Design review: a three-helix minibinder against an archaeal 7TM sensor domain

The target is the histidine kinase N-terminal 7TM domain-containing protein from Haloarculaceae, and its sequence here may be one domain of a longer protein. Domains of this kind span the membrane with seven helices, so much of the surface is greasy.

Target sequence: MGSLLQVYLLGLSIGAAGCLSLSYVAWRYRPKPGTRPLAGSMLAAAFWLTTTLLSWASTDPTTAMFWRRLTYAGITLDVAFLFLFALEYGGTSGT

The binder is a 66-residue minibinder.

Starting design: SFNEEVKKEIDEILELPDELAKPPGEEDQVIKGLVKHALSNLAFAGPPALEVIKIFKGMLQAKVAQ

Everything below, structures and changes in binding alike, came out of computational models; none of it was measured.

In the starting design, helix 2 of the binder did most of the work. At its early end, D28 formed a salt bridge with the target's K32, and V30 and I31 lay nearby against K32, Y29, F85 and Y89. Midway, L34, H37 and A38 met V25, A26, L38, L22 and M42 of the target. Further on, N41 and F44 sat over a glycine-rich stretch (G11, G15, G18), while L42 and A45 leaned on W48. Helix 3 added P48 and V52 at W48, F56 at L82 and F85, and M59, L60 and K63 at F83, A86 and G90. Each step below changed two binder residues in the best design so far, called the template.

The first step made the substitutions A38K and F44P. A38 had touched only the target's M42, and F44 had covered G11, I14 and G15. It would seem that A38K with F44P left affinity for the target lower, so the template stood. K38 gained a salt bridge with D78 and hydrogen bonds at S41, but P44 lost all steady contact and the binder shifted. Proline fits poorly inside a helix, which may have outweighed the new charge pairing.

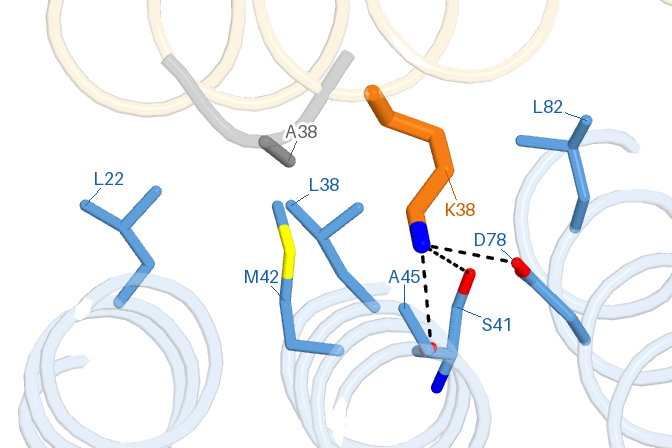
Binder substitution A38K, old side chain gray and new one orange, with target residues L22, L38, S41, M42, A45, D78 and L82 in blue. These views use one predicted model apiece and draw its polar contacts as dashes; the text counts only contacts that most of the models share.

The next step paired N41D with A45S. N41 had rested against the target's G18 and L22, and A45 against W48. The model suggests that the pair left affinity much lower than before, and neither was kept. D41 held on to G18 but lost L22, while S45 still met W48 and added L49. A likely reason is that a negative charge was poorly placed in such a nonpolar setting.

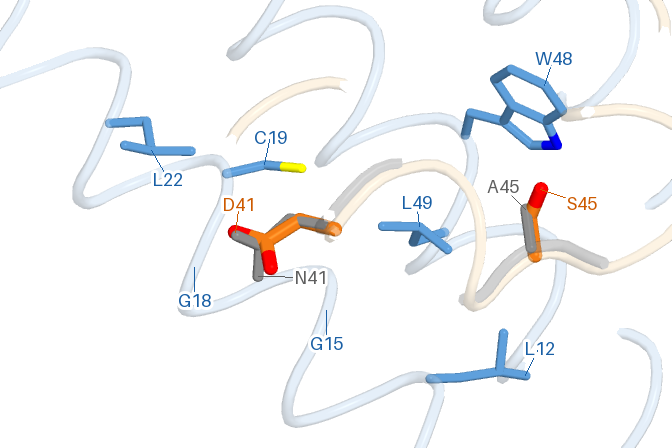
Binder substitutions N41D and A45S, with target residues L12, G15, G18, C19, L22, W48 and L49.

V30K and I31T came next, at the early end of helix 2. V30 had touched the target's Y29 and K32; I31 had touched K32, F85 and Y89. Predicted binding after this pair was worse than that of the template, which was retained. K30 kept only Y29 and T31 kept F85 and Y89, so both lost K32. Like charges repel, and a lysine facing the target's K32 may have contributed.

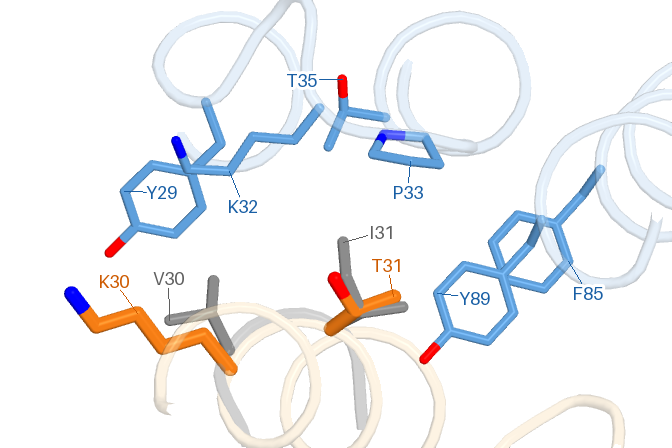
Binder substitutions I31T and V30K, with target residues Y29, K32, P33, T35, F85 and Y89.

The following step combined K22F, in a loop where K22 had only grazed the target's Y89, with A45W, at the site against W48. It would seem that this pair left affinity far lower, and the template did not change. F22 made fuller contact with Y89, and W45 reached I75 as well as W48. Yet the whole binder shifted, and L42 lost A45 of the target. Tryptophan is far larger than alanine and was perhaps too bulky for that spot.

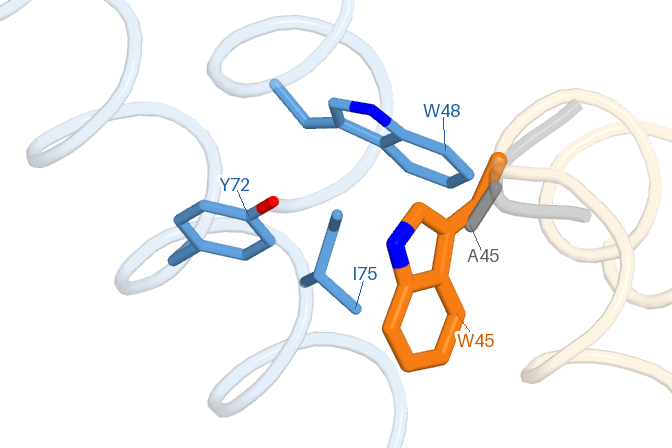
Binder substitution A45W, with the old binder laid onto the new pose and target residues W48, Y72 and I75.

K8E and A38Y were then tried together. K8, on helix 1, had no steady contact with the target, and A38 still touched only M42. The model suggests that the pair left affinity higher than before, and both were carried forward. E8 also touched nothing, whereas Y38 spread over S41, M42, A45 and L82 and hydrogen-bonded to D78. A large aromatic ring with a polar hydroxyl seems suited to this mixed patch.

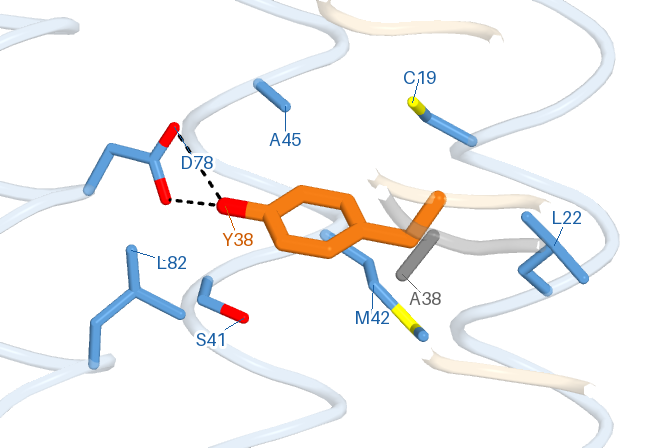
Binder substitution A38Y, with target residues C19, L22, S41, M42, A45, D78 and L82.

The next substitutions were K22P and P48D. In the new template K22 had no steady contact, and P48, on helix 3, lay against the target's W48. Predicted binding after the two changes was much worse than that of the template, so they were dropped. D48 still touched W48, but the hydrogen bond between D28 and Y89 disappeared. An aspartate's charge gains little from a mostly greasy tryptophan, which may be part of the cause.

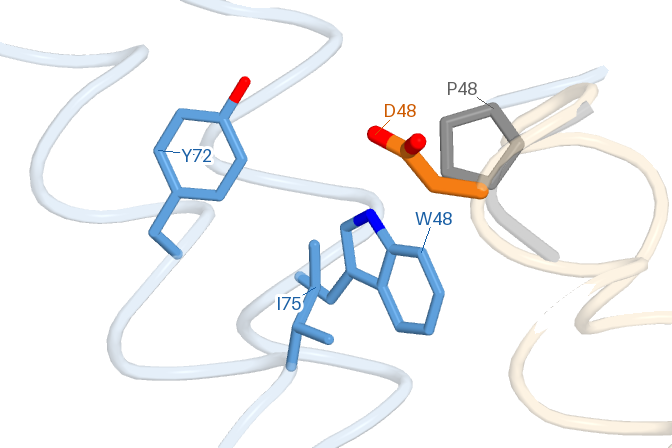
Binder substitution P48D, with target residues W48, Y72 and I75.

L20Q and V35I followed. L20, on helix 1, had packed against the target's Y89 and G90; V35 had met L38. It would seem that the pair left affinity far lower, and the template was kept. I35 reached F85 in addition to L38, but Q20 lost steady contact altogether. Swapping a greasy side chain for a polar one at Y89 is the more plausible source of the loss.

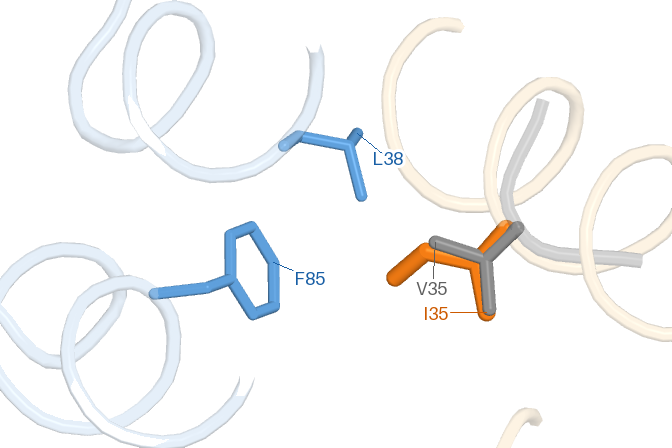
Binder substitution V35I, with target residues L38 and F85.

Another step brought E27W and L42R. E27 had lain against the target's Y29 and K32, and L42 against A45 and W48. The model suggests that these substitutions left affinity much lower than before; neither went forward. W27 moved to Y89, giving up an acidic side chain beside K32. R42 kept W48 and formed a salt bridge with D78, but lost A45. That salt bridge evidently did not make up for the other changes in the prediction.

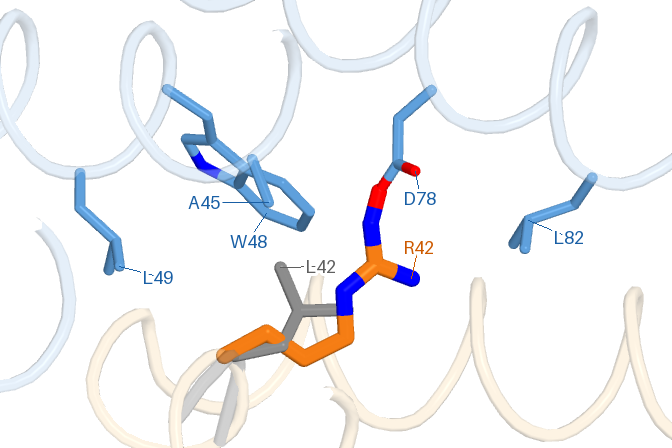
Binder substitution L42R, with target residues A45, W48, L49, D78 and L82.

I31Q was next joined with V52I. I31 had touched the target's L38, F85 and Y89, and V52 had touched W48 and V79. Predicted binding after this step was far worse than that of the template, which stayed in place. I52 kept both of its contacts. Q31 kept F85 and hydrogen-bonded to the backbone of P33, but lost L38 and Y89, a poor trade for a polar side chain among greasy neighbors.

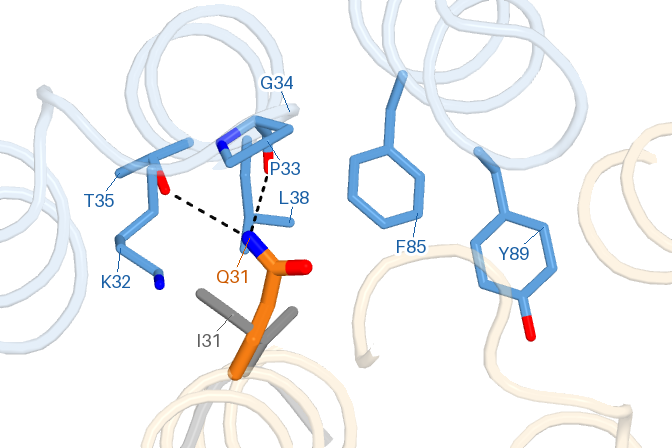
Binder substitution I31Q, with target residues K32, P33, G34, T35, L38, F85 and Y89.

The step after that changed N41F and F44K, a turn apart on helix 2. N41 had been touching the target's G15, and F44 had covered G11 and G15. It would seem that this pair left affinity higher, and both became part of the template. F41 now met G15, G18 and L22, while K44 kept only G11. A broad aromatic ring may have filled the space over the glycines better than asparagine did.

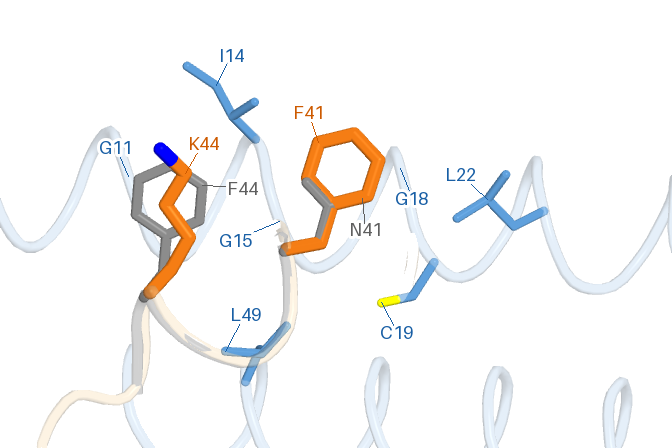
Binder substitutions N41F and F44K, with target residues G11, I14, G15, G18, C19, L22 and L49.

H37L and Y38F were made together. H37 had touched the target's L22; Y38 had its broad contacts and the hydrogen bond to D78. The model suggests that the two left affinity much lower than before, and the template remained. L37 still met L22. F38 kept S41, M42 and A45 and gained C19, but lost L82 and, having no hydroxyl, the bond to D78. That lost bond is a reasonable suspect.

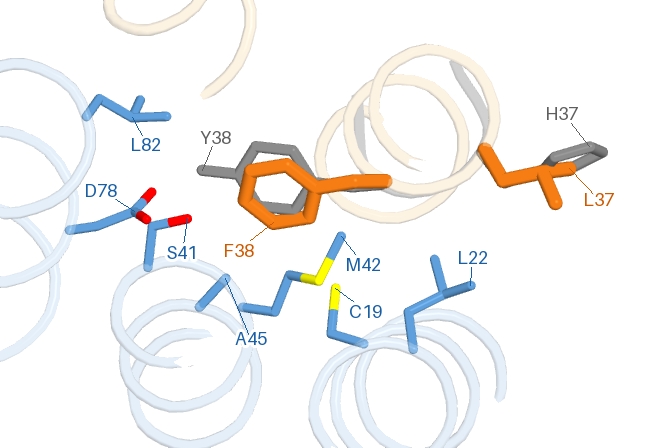
Binder substitutions Y38F and H37L, with target residues C19, L22, S41, M42, A45, D78 and L82.

P17L and M59I came next. P17, on helix 1, had touched the target's Y89, and M59, on helix 3, had touched L82 and F83. Predicted binding after these substitutions was better than that of the template, and both were carried forward. L17 reached F85 as well as Y89, while I59 kept only F83. The extra greasy contact from leucine may account for the gain, though the two were not tested apart.

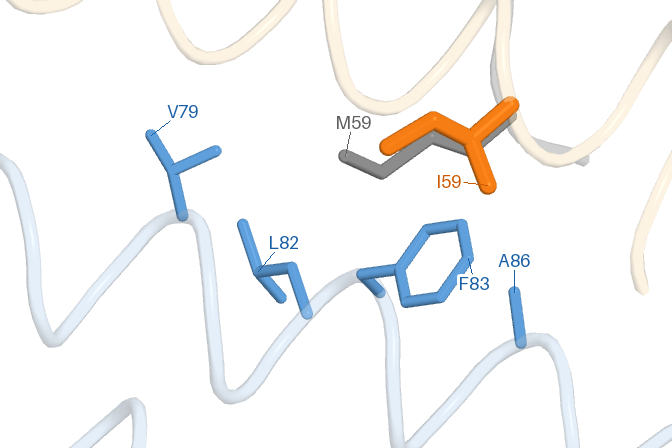
Binder substitution M59I, with target residues V79, L82, F83 and A86.

L17F was then tried with L42H. L17 had just gained its hold on the target's F85 and Y89, and L42 lay against A45 and W48. It would seem that the pair left affinity far lower, so L17 and L42 stayed. Both new residues kept the old contacts, and H42 even hydrogen-bonded to D78. Elsewhere A49 lost W48 and L60 lost A86, but the contacts alone do not explain so large a drop.

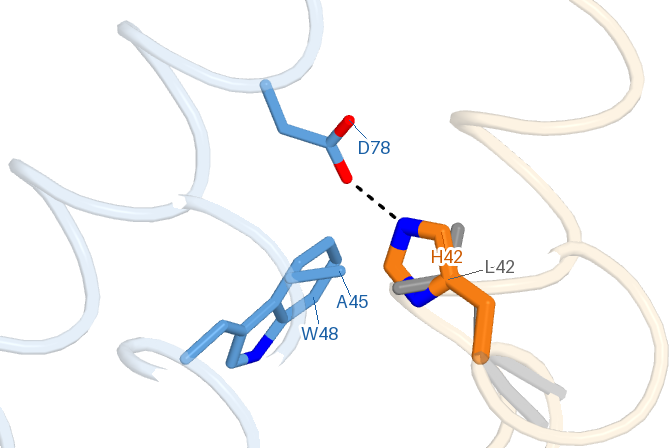
Binder substitution L42H, with target residues A45, W48 and D78.

A further step paired L20Y with L34I. L20 had touched the target's Y89 and G90, and L34 had touched V25 and A26. The model suggests that these left affinity lower than before, and the template was unchanged. Y20 held both contacts and I34 added L22 and M42, while Y38 lost S41 and K63 lost a hydrogen bond to the backbone of L87. Nothing in the direct contacts clearly accounts for the result.

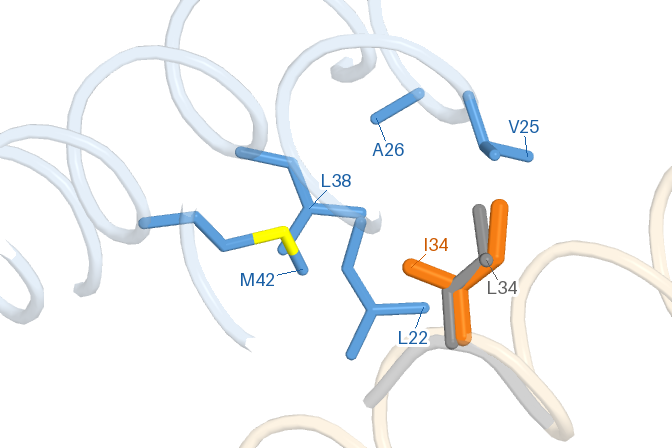
Binder substitution L34I, with target residues L22, V25, A26, L38 and M42.

I31L and K44S followed. I31 had touched the target's K32, L38, F85 and Y89, and K44 had touched G11. Predicted binding after the pair was on par with that of the template, and neither was adopted. L31 kept K32 and Y89 and picked up T35, but lost L38 and F85; S44 exchanged G11 for L12. Leucine is as greasy as isoleucine, which may be why the change was tolerated.

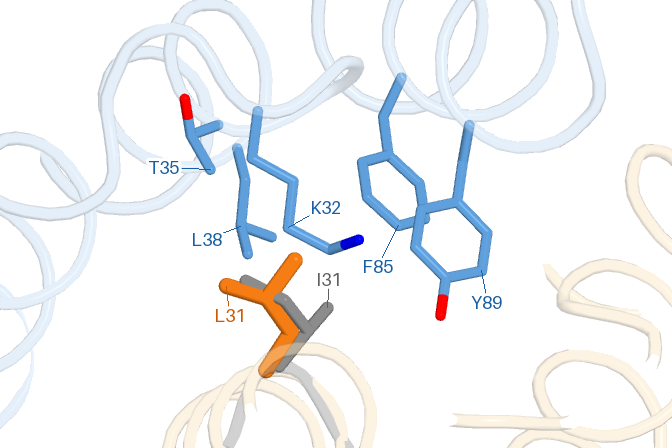
Binder substitution I31L, with target residues K32, T35, L38, F85 and Y89.

E27D and Y38K were next. E27 had touched the target's Y29 and K32, and Y38 still had its packing and its hydrogen bond to D78. It would seem that the two left affinity far lower, and they were set aside. D27 kept both contacts. K38 formed a salt bridge with D78 and hydrogen bonds at S41, but lost A45 and L82, and F41 lost G15, G18 and L22. Charge appears to have been a poor substitute for the aromatic ring.

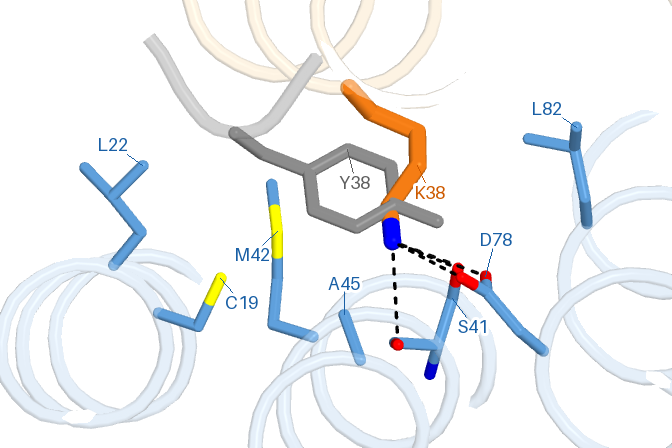
Binder substitution Y38K, with target residues C19, L22, S41, M42, A45, D78 and L82.

F41N and K44F restored the starting residues at two positions. F41 had touched the target's G15, G18 and L22, and K44 had touched G11. The model suggests that this reversal left affinity where it was, and the template kept F41 and K44. N41 met only G15, while F44 covered G11, L12 and G15. One ring over the glycines may do much the same job from either position.

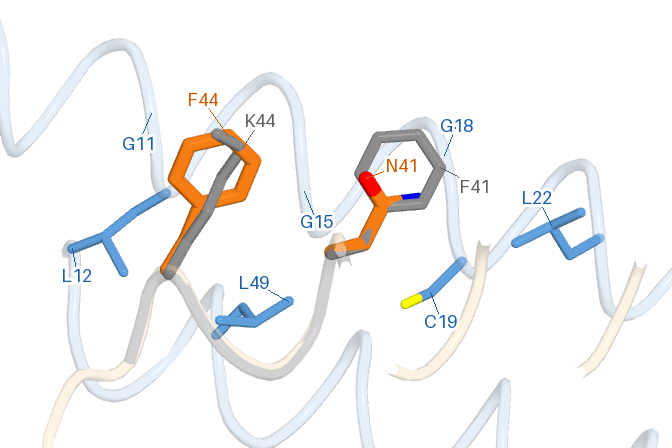
Binder substitutions F41N and K44F, with target residues G11, L12, G15, G18, C19, L22 and L49.

A21M and I31W were tried together. A21, on helix 1, had only brushed the target's Y89, while I31 had its contacts with K32, L38, F85 and Y89. Predicted binding after the pair was far worse than that of the template, which stood. M21 settled against Y89, and W31 gained P31 and T35 but lost F85. Nearby, D28 lost its hydrogen bond to Y89 and E27 lost Y29, perhaps because the added bulk crowded them.

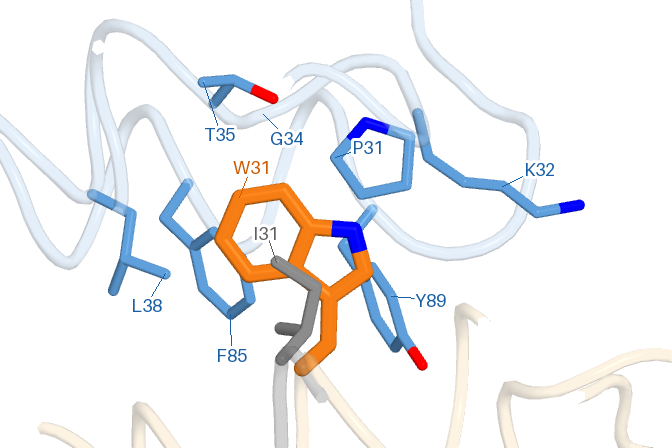
Binder substitution I31W, with target residues P31, K32, G34, T35, L38, F85 and Y89.

D28E was tried with F41M. D28 had paired with the target's K32 and hydrogen-bonded to Y89, and F41 had touched G15, G18 and L22. It would seem that the pair left affinity lower, and the template was kept. E28 preserved the salt bridge but not the hydrogen bond, and M41 held only G15. Methionine lacks the broad, flat face of phenylalanine, which may have mattered here.

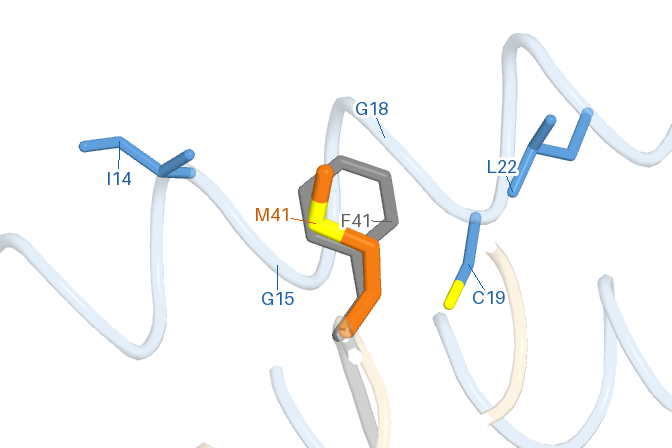
Binder substitution F41M, with target residues I14, G15, G18, C19 and L22.

The overall best was therefore the template formed when P17L and M59I were added to K8E, A38Y, N41F and F44K. It is predicted to bind far better than the starting design.

Final design: SFNEEVKEEIDEILELLDELAKPPGEEDQVIKGLVKHYLSFLAKAGPPALEVIKIFKGILQAKVAQ

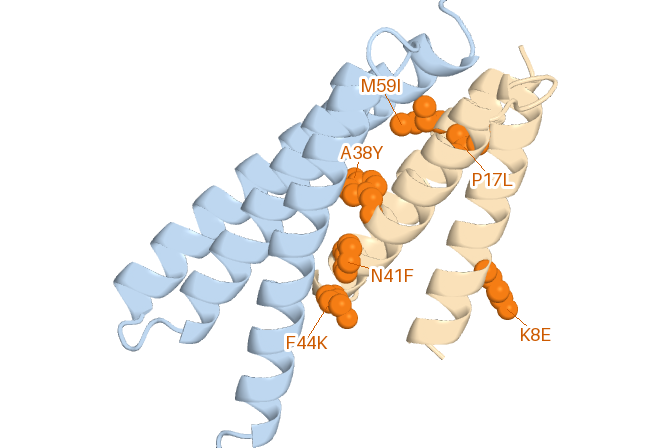
The whole final complex, target pale blue and binder pale orange, with the side chains that differ from the starting design as orange spheres.

What the predictions favor is a mostly greasy helix 2 with a few well-placed polar groups. Position 38 carries the clearest lesson: tyrosine, which packs broadly and hydrogen-bonds to the target's D78, did better than alanine. Lysine fared poorly there twice despite its salt bridge, as did phenylalanine, though each came with a second change. At position 31 a medium-sized greasy residue is the safest choice. Isoleucine and leucine look interchangeable, while threonine, glutamine and tryptophan all arrived in losing pairs.

The target's glycine stretch seems to want one aromatic ring, from either position 41 or position 44; aspartate or methionine at 41 and proline at 44 came with losses. Near W48, leucine at 42 and alanine at 45 are worth keeping, since arginine, histidine, serine and tryptophan in their places all accompanied large drops. At Y89, leucine at 17 and 20 is favored. Acidic residues at 27 and 28 suit the target's K32, with aspartate preferred at 28. Extra charge near D78 or W48 is best avoided unless the packing around it survives. Because most substitutions came in pairs, testing them singly would be the most useful next check.